# Mutations in a minibinder against a response regulator receiver

The target was a response regulator receiver from Chitinophagaceae.

Target sequence: MTKKILLAEDDYDDQEFFYNVLTARTDAAILHAVENGEEVIQFLNDTTTLPDVIILDQNMPKQNGLQTLCLLKGNDRYAHIPVVIYSTYTNELLEAQCSSLGALMTAVKPVDKKGYNDMIDQILAGISSFSTH

Starting minibinder sequence: DEEEIKRLLRRLSEIMRRLRRMLERAEEDEELRREIRELAVIIREIKEEVKERLREREEEERRRRRRFGGGGRFDFER

Predicted complex (target, then binder):
């Protein structure tokens, strides 16, 4: 089945690029895209269809990726949804913070089609490994 | 100044799109693709810094508007 992605990304070019990469795939699609962490929560409260995974840019206005991850995992309604943090730069500290807060994974934000497809493959594999639904 | 930051963001976005096209054209040359990817990462990092500056200016504007609503000194000096 096609996995539904909620994407939080404030850069319109990166949103469009991600969407375009997904148009060639049948195993994943963007359910909805928002520009910050506050809008993630707002969408989840308003939607009738929950995403299969939430992908968060670490660097977003108003509410960053780590803050949003913390809120999601602290909410009984949404804590079960896998969350991926991606960032232009990752290091052991960011990876440890994301893992400690319950993220599925941390990724370096790709710059090209191959990088996005590799990241999507890893995310989908990660969902399958931990999901029994 | 805000307009100048936005213009810079548009130019950085154009560079990133150009680098992405170059990556697709250079698919047979792994060393060249690696170099172009490294440049793309640098441009993205610069773009992130510029976006942070824009966010800071927008936050300052919101604080000034709240001061005006609360009766503080603000925009008539500009």
């Amino acid at each position: 089945m096609t996995k539904k992605i909620l994407l939080a990304e404030d850069d319109y070019d990166d949103q469009e690029f991600f969407y375009n990469v997904l148009t060639a795939r049948t195993d994943a699609a963007i359910l909805h895209a928002v520009e910050n962490g506050e809008e993630v929560i707002q969408f989840l409260n308003d939607t009738t269809t929950l995403p299969d995974v939430i992908i968060l840019d670490q660097n977003m206005p108003k509410q960053n990726g780590l803050q949003t991850l913390c809120l999601l995992k602290g909410n009984d309604r949404y804590a079960h949804i896998p969350v991926v943090i991606y960032s232009t730069y990752t290091n052991e500290l960011l990876e440890a913070q994301c893992s400690s807060l319950g993220a599925l994974m941390t990724a370096v934000k790709p710059v090209d089609k191959k990088g996005y497809n590799d990241m999507i493959d890893q995310i989908l594999a990660g969902i399958s490994s931990f999901s029994t639904h | 100044d805000e307009e100048e930051i936005k213009r810079l963001l548009r130019r950085l976005s154009e560079i990133m799109r150009r680098l992405r096209r170059m990556l697709e054209r250079a698919e047979e040359d792994e060393e060249l693709r690696r170099e172009i990817r490294e440049l793309a990462v640098i441009i993205r990092e610069i773009k992130e810094e510029v976006k942070e500056r824009l966010r800071e200016r927008e936050e300052e504007e919101r604080r000034r508007r709240r001061r005006f609503g609360g009766g503080g000194r603000f925009d008539f000096e500009r």

All structures and binding effects were computed rather than measured, and may be mistaken.

## Helix 1 and the middle of helix 2

Introduced into the binder, L8I left the predicted affinity about the same. Neither leucine nor isoleucine at this helix 1 position made steady contact with the target, which probably explained the tolerance. The starting design remained the current lead.

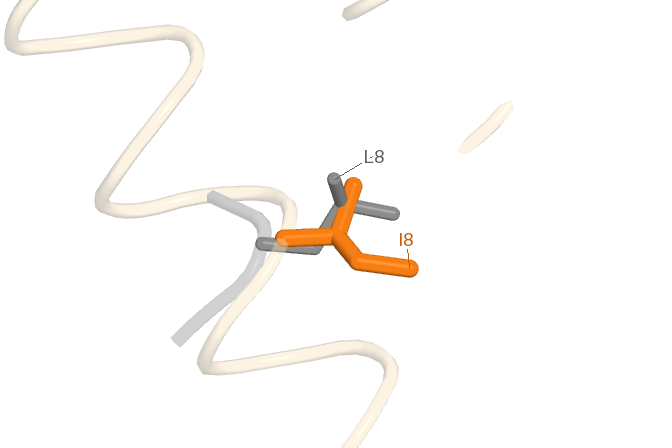
L8I, with the old side chain in gray and the new in orange; target residues, blue in other close-ups, are too distant to be drawn. Each close-up shows one of several predicted models, with close polar atoms joined by dashes; a bond that most other predictions lack is treated as absent in the text.

The predicted affinity conferred by R44L+E45H exceeded that of the current lead, and both helix 2 mutations were carried forward. Binder Arg44 had formed a salt bridge with target Asp14 and hydrogen bonds to the target backbone, but lay near the target's positively charged Lys109. Leu44 gave up those polar bonds while still packing against target Thr88, Lys109 and Val111. Binder His45 rested on target Thr88 and hydrogen-bonded to its backbone, where Glu45 had only grazed it. Charge relief and the added contact may both have helped, but were not tested separately.

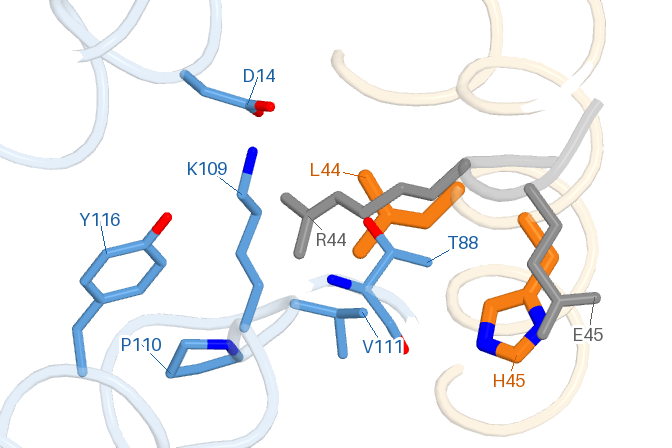
R44L+E45H with target Asp14, Thr88, Lys109, Pro110 and Val111.

Against the target, R20M+L23H+E24Y+L44Y was expected to bind far worse than the current lead and was discarded. No reliable binding arrangement emerged, so its contacts were unknown. The mutations removed binder Arg20, which had engaged target Asp14, Phe17 and the Val111 backbone, and replaced binder Leu44 with a bulkier ring. Either change could have contributed, as could the other two.

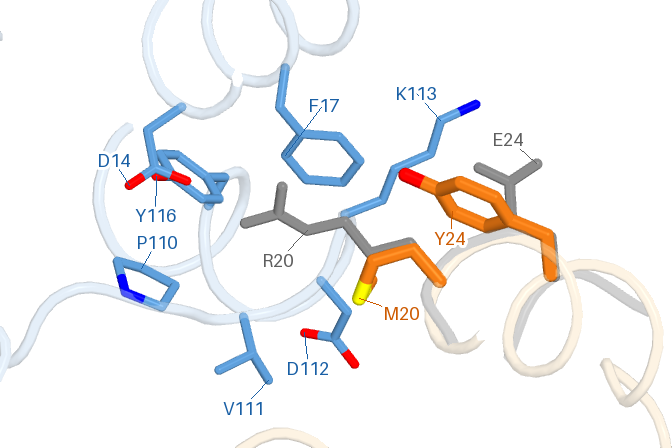
R20M and E24Y, overlaid on the earlier design's pose, with target Asp14, Phe17, Val111, Asp112 and Lys113.

When E48D was introduced into the binder, modelled binding stayed about the same, and the mutation was not kept. Binder Glu48 had hydrogen-bonded to target Asn59, whereas the shorter Asp48 bonded to target Thr88, and binder Arg55 gained a bond to Asn59. The exchange of polar partners appeared roughly even.

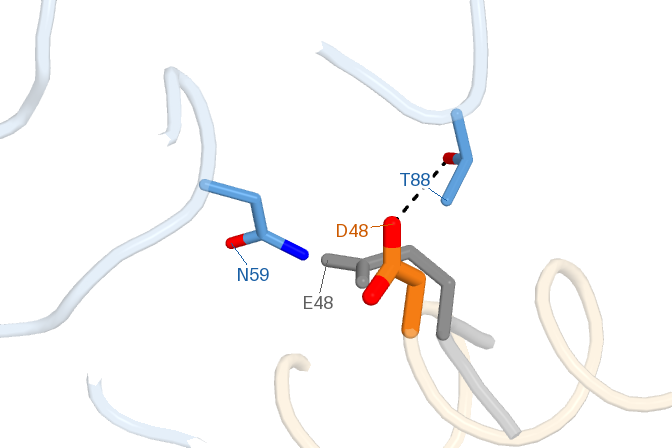
E48D with target Asn59 and Thr88.

## Contacts around target Asn59 and Asp112

The next design carried E24D+R55G, which worsened predicted binding and was dropped. On helix 1, Asp24 formed a salt bridge with target Lys113 that Glu24 lacked in the current lead. On helix 2, glycine erased Arg55's salt bridge to target Asp10 and its contacts with target Asn59 and Met60. That loss, perhaps compounded by glycine's low helix propensity, probably outweighed the new ion pair.

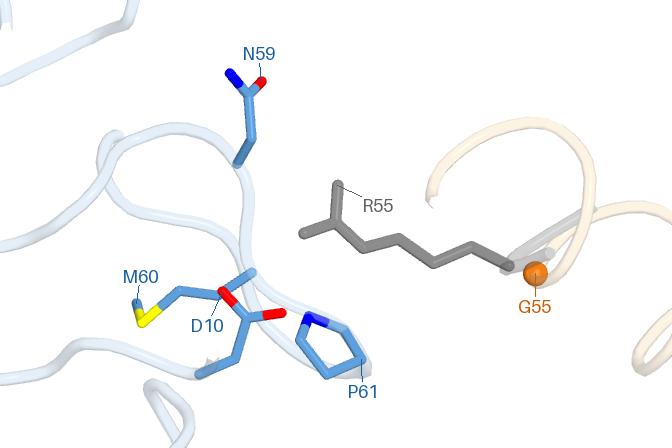
R55G with target Asp10, Asn59, Met60 and Pro61.

Binding was modelled for R17D+R37K+L44P+E48I, which hurt it severely, and none of the mutations was retained. Binder Lys37 preserved the arginine's contacts with target Val111 and Asp112. However, Asp17 lost the salt bridge to target Asp13, Pro44 no longer reached target Lys109 or Val111, and Ile48 lost the hydrogen bond to target Asn59. Proline may also have distorted helix 2, although no single cause was isolated.

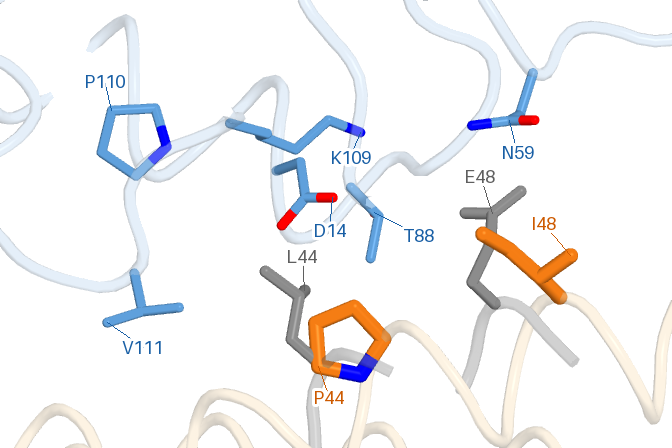
L44P and E48I with target Asn59, Thr88, Lys109 and Val111.

Placed in helix 2, R33Y improved the predicted affinity, and this design became the current lead. Binder Arg33 had no stable partner, whereas Tyr33 hydrogen-bonded to target Asp112. The rigid ring may have presented its hydroxyl to the carboxylate more consistently than the flexible arginine could present its charge. Elsewhere, binder Lys47 regained a salt bridge with target Asp13, while binder Leu23 ceased to pack against Asp112.

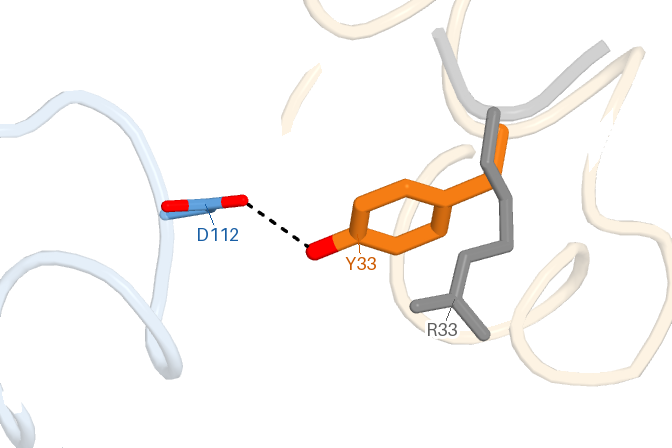
R33Y with target Asp112.

The computed affinity conferred by E48Q roughly equalled that of the current lead, so Glu48 stayed. The neutral amide lost the hydrogen bond to target Asn59 but lay against target Asn59, Thr88 and, newly, Tyr89. A negative charge therefore seemed dispensable at this binder position.

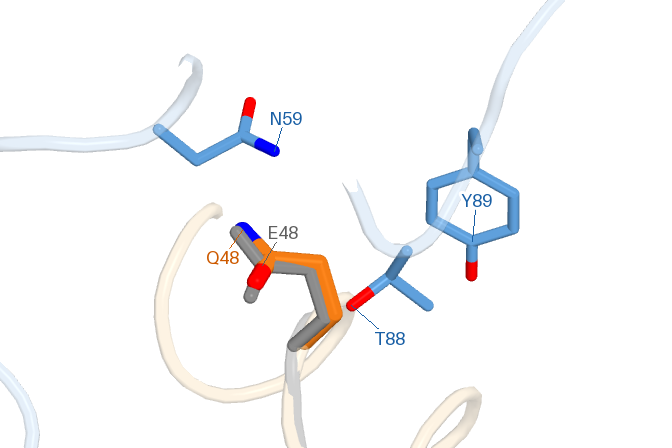
E48Q with target Asn59, Thr88 and Tyr89.

Against the target, E48D, now tested alongside Tyr33, was expected to bind about as well as the current lead and was again set aside. Binder Asp48 hydrogen-bonded to both Asn59 and Thr88 of the target, and binder Lys51 gained a salt bridge with target Asp10. These additional polar contacts brought no evident advantage.

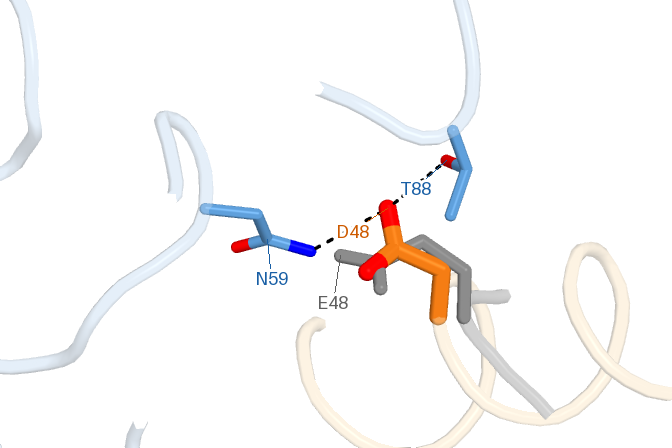
E48D in the Tyr33 background, with target Asn59 and Thr88.

## The target's acidic cluster and Pro61 loop

When L9R+E48D+K51R+R55H was introduced, predicted binding improved, and all four mutations entered the current lead. Binder Lys51 had paired with target Asp11; Arg51 formed salt bridges with target Glu9, Asp10, Asp11 and Asp57 and bonded to the Asn59 backbone. Its broad guanidinium group was well suited to clustered carboxylates. Binder His55 exchanged the arginine's salt bridge to target Asp10 for a hydrogen bond and lay along target Asn59, Met60 and Pro61. Because binder Arg9 made no steady contact and E48D alone had been neutral, positions 51 and 55 were the likeliest contributors, although neither was isolated.

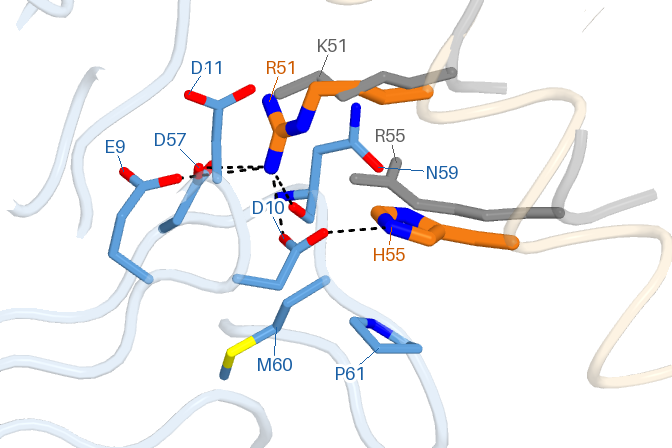
K51R and R55H with target Glu9, Asp10, Asp11, Asp57, Asn59, Met60 and Pro61.

Another design combined E52D+H55F+E58Y+R62W, which greatly worsened modelled binding and was rejected. Binder Phe55 still packed against the target but could not reproduce histidine's hydrogen bonds to target Asp10 and Asn59. Binder Trp62 only brushed target Lys62, whereas Arg62 had bonded to its backbone and paired with target Glu38. Binder Tyr58 added packing against Lys62, and position 52 remained peripheral. Aromatic surface apparently did not compensate for the lost polar bonds.

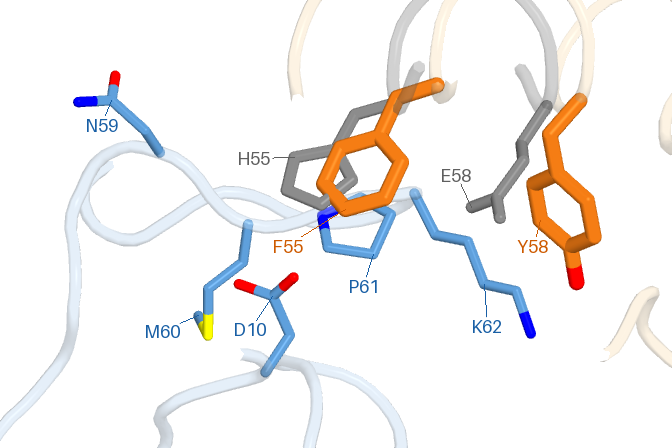
H55F and E58Y with target Asp10, Asn59, Met60, Pro61 and Lys62.

Binding was computed for S13N, which neither helped nor hurt it appreciably. On helix 1, Ser13 had hydrogen-bonded to target Asp13, while asparagine simply rested against that residue. The bond thus seemed to contribute little, and serine was kept.

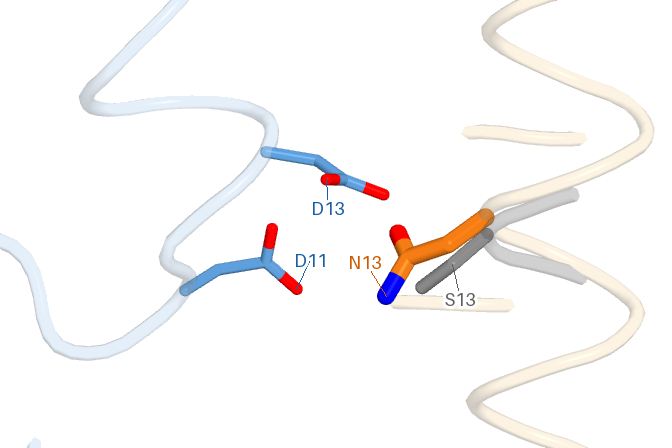
S13N with target Asp11 and Asp13.

Introduced together, S13H+R17N+H55Y+E58V sharply compromised the predicted affinity and were not adopted. Target Asp13 lost both its hydrogen bond from binder Ser13 and its salt bridge with binder Arg17. Tyr55 kept a hydrogen bond to target Asp10 but lost contact with target Asn59, and Val58 had no steady partner. As in the Phe55 design, binder Arg51 also lost its salt bridge to target Asp11, suggesting that a larger ring at position 55 might disturb this neighbor.

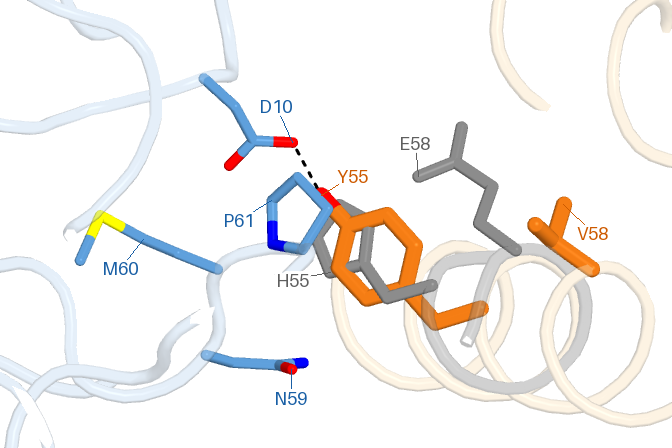
H55Y and E58V with target Asp10, Asn59, Met60 and Pro61.

## The target's Val111 loop and the interface margins

The predicted affinity conferred by Y33W fell far below that of the current lead, and Tyr33 was retained. The variant could not be placed on the target with confidence. Tryptophan is larger than tyrosine and lacks its hydroxyl, so a poor fit or loss of the bond to target Asp112 was plausible, but neither could be confirmed.

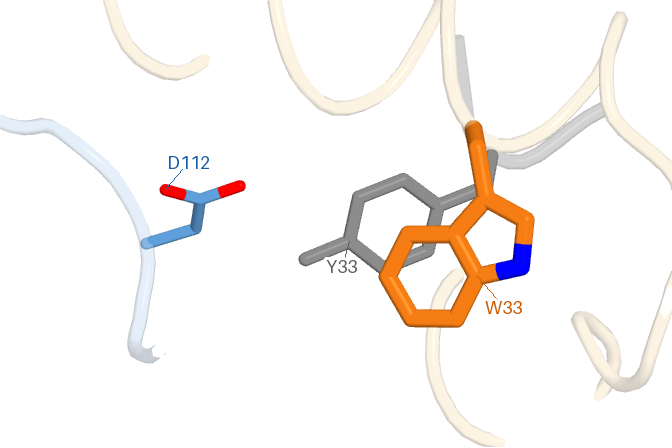
Y33W, overlaid on the earlier design's pose, with target Asp112.

Against the target, S13R+R20D+V41P+E52Q was expected to bind far more weakly than the current lead and was discarded. The modelled complex was again uncertain. Binder Asp20 put a negative charge where arginine had paired with target Asp14, and Pro41 put a helix breaker where valine had packed against target Val111. Both were plausible liabilities, though their effects could not be separated from the rest.

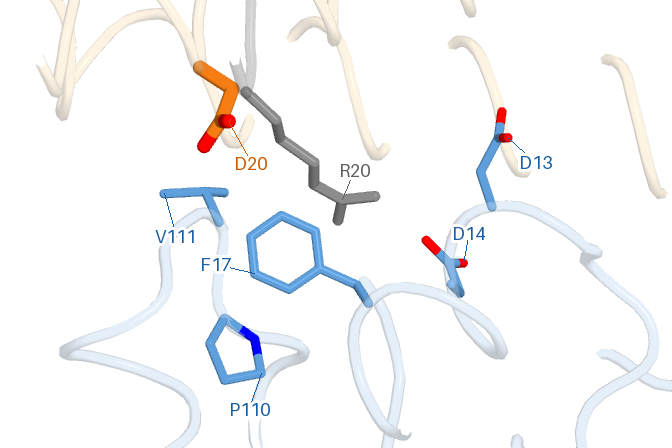
R20D with target Asp13, Asp14, Phe17, Pro110 and Val111.

When L54I was introduced into helix 2, predicted binding barely changed, and the current lead stood. Although it adjoined binder His55, neither isomer engaged the target steadily, consistent with a neutral exchange.

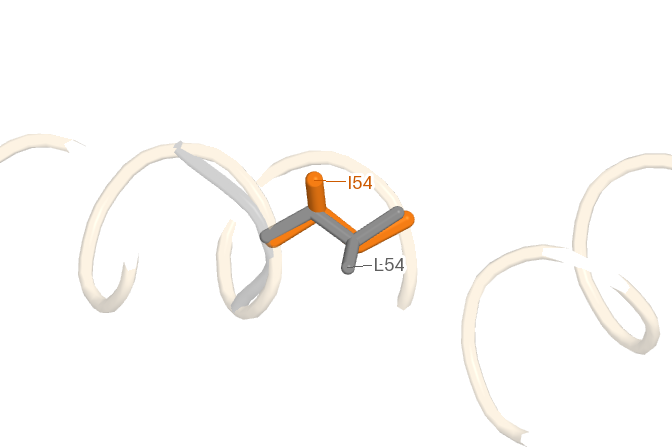
L54I, with no target residue near enough to be drawn.

A further design carried L23K, which made predicted binding much worse and was not kept. On helix 1, Leu23 had only skimmed target Asp112, whereas Lys23 formed a salt bridge with it and bonded to the backbone of target Val111. Binder Arg37 lost its packing against Val111, but the contacts did not readily explain so large a decline. Lysine may have crowded nearby positive charges or weakened the packing between the binder's helices.

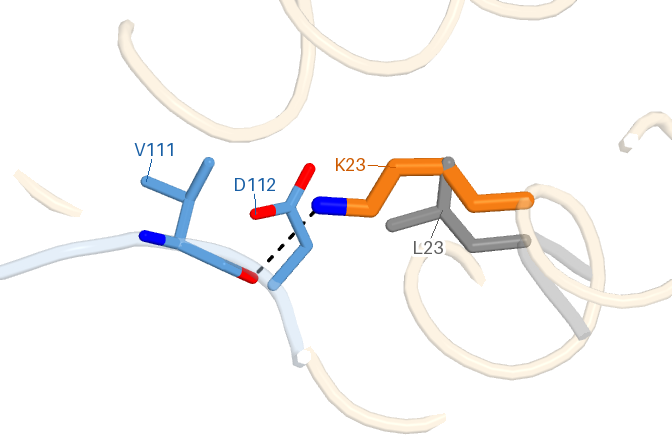
L23K with target Val111 and Asp112.

## The interface as a whole

The best design carried L9R+R33Y+R44L+E45H+E48D+K51R+R55H. It was predicted to bind far better than the starting design, and its interface was modelled with confidence.

Final sequence: DEEEIKRLRRRLSEIMRRLRRMLERAEEDEELYREIRELAVIILHIKDEVRERLHEREEEERRRRRRFGGGGRFDFER

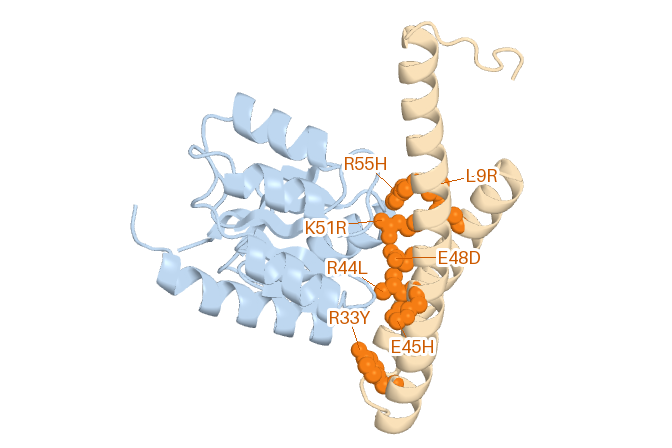
The final complex, with the target in pale blue, the binder in pale orange and side chains that differ from the start as orange spheres.

The predictions favored positive charges and hydrogen-bond donors facing the target's acidic surface. Binder Arg51 met the cluster of target Glu9, Asp10, Asp11 and Asp57, while binder Arg17, Arg20 and Lys47 between them covered target Asp11, Asp13 and Asp14. Further along helix 2, His55 supplied a compact polar ring for target Asp10 and Asn59, and Arg62 reached target Glu38. At the other end, Tyr33, bonded to target Asp112, was the only substitution predicted to help when tested alone.

Between these regions, the predictions favored moderately sized side chains that packed closely: binder Ala40, Val41 and Leu44 against target Val111, and binder Leu44 and His45 against target Thr88. Binder position 48 accepted glutamate, aspartate or glutamine, and positions 8, 13 and 54 tolerated conservative changes.

The predictions argued directly against tryptophan at binder position 33 and lysine at position 23, despite the latter's new salt bridge. Less directly, from combined mutations, they disfavored proline or glycine in helix 2, larger aromatic rings at positions 44 and 55, and replacement of binder Arg17, Arg20 or Arg62.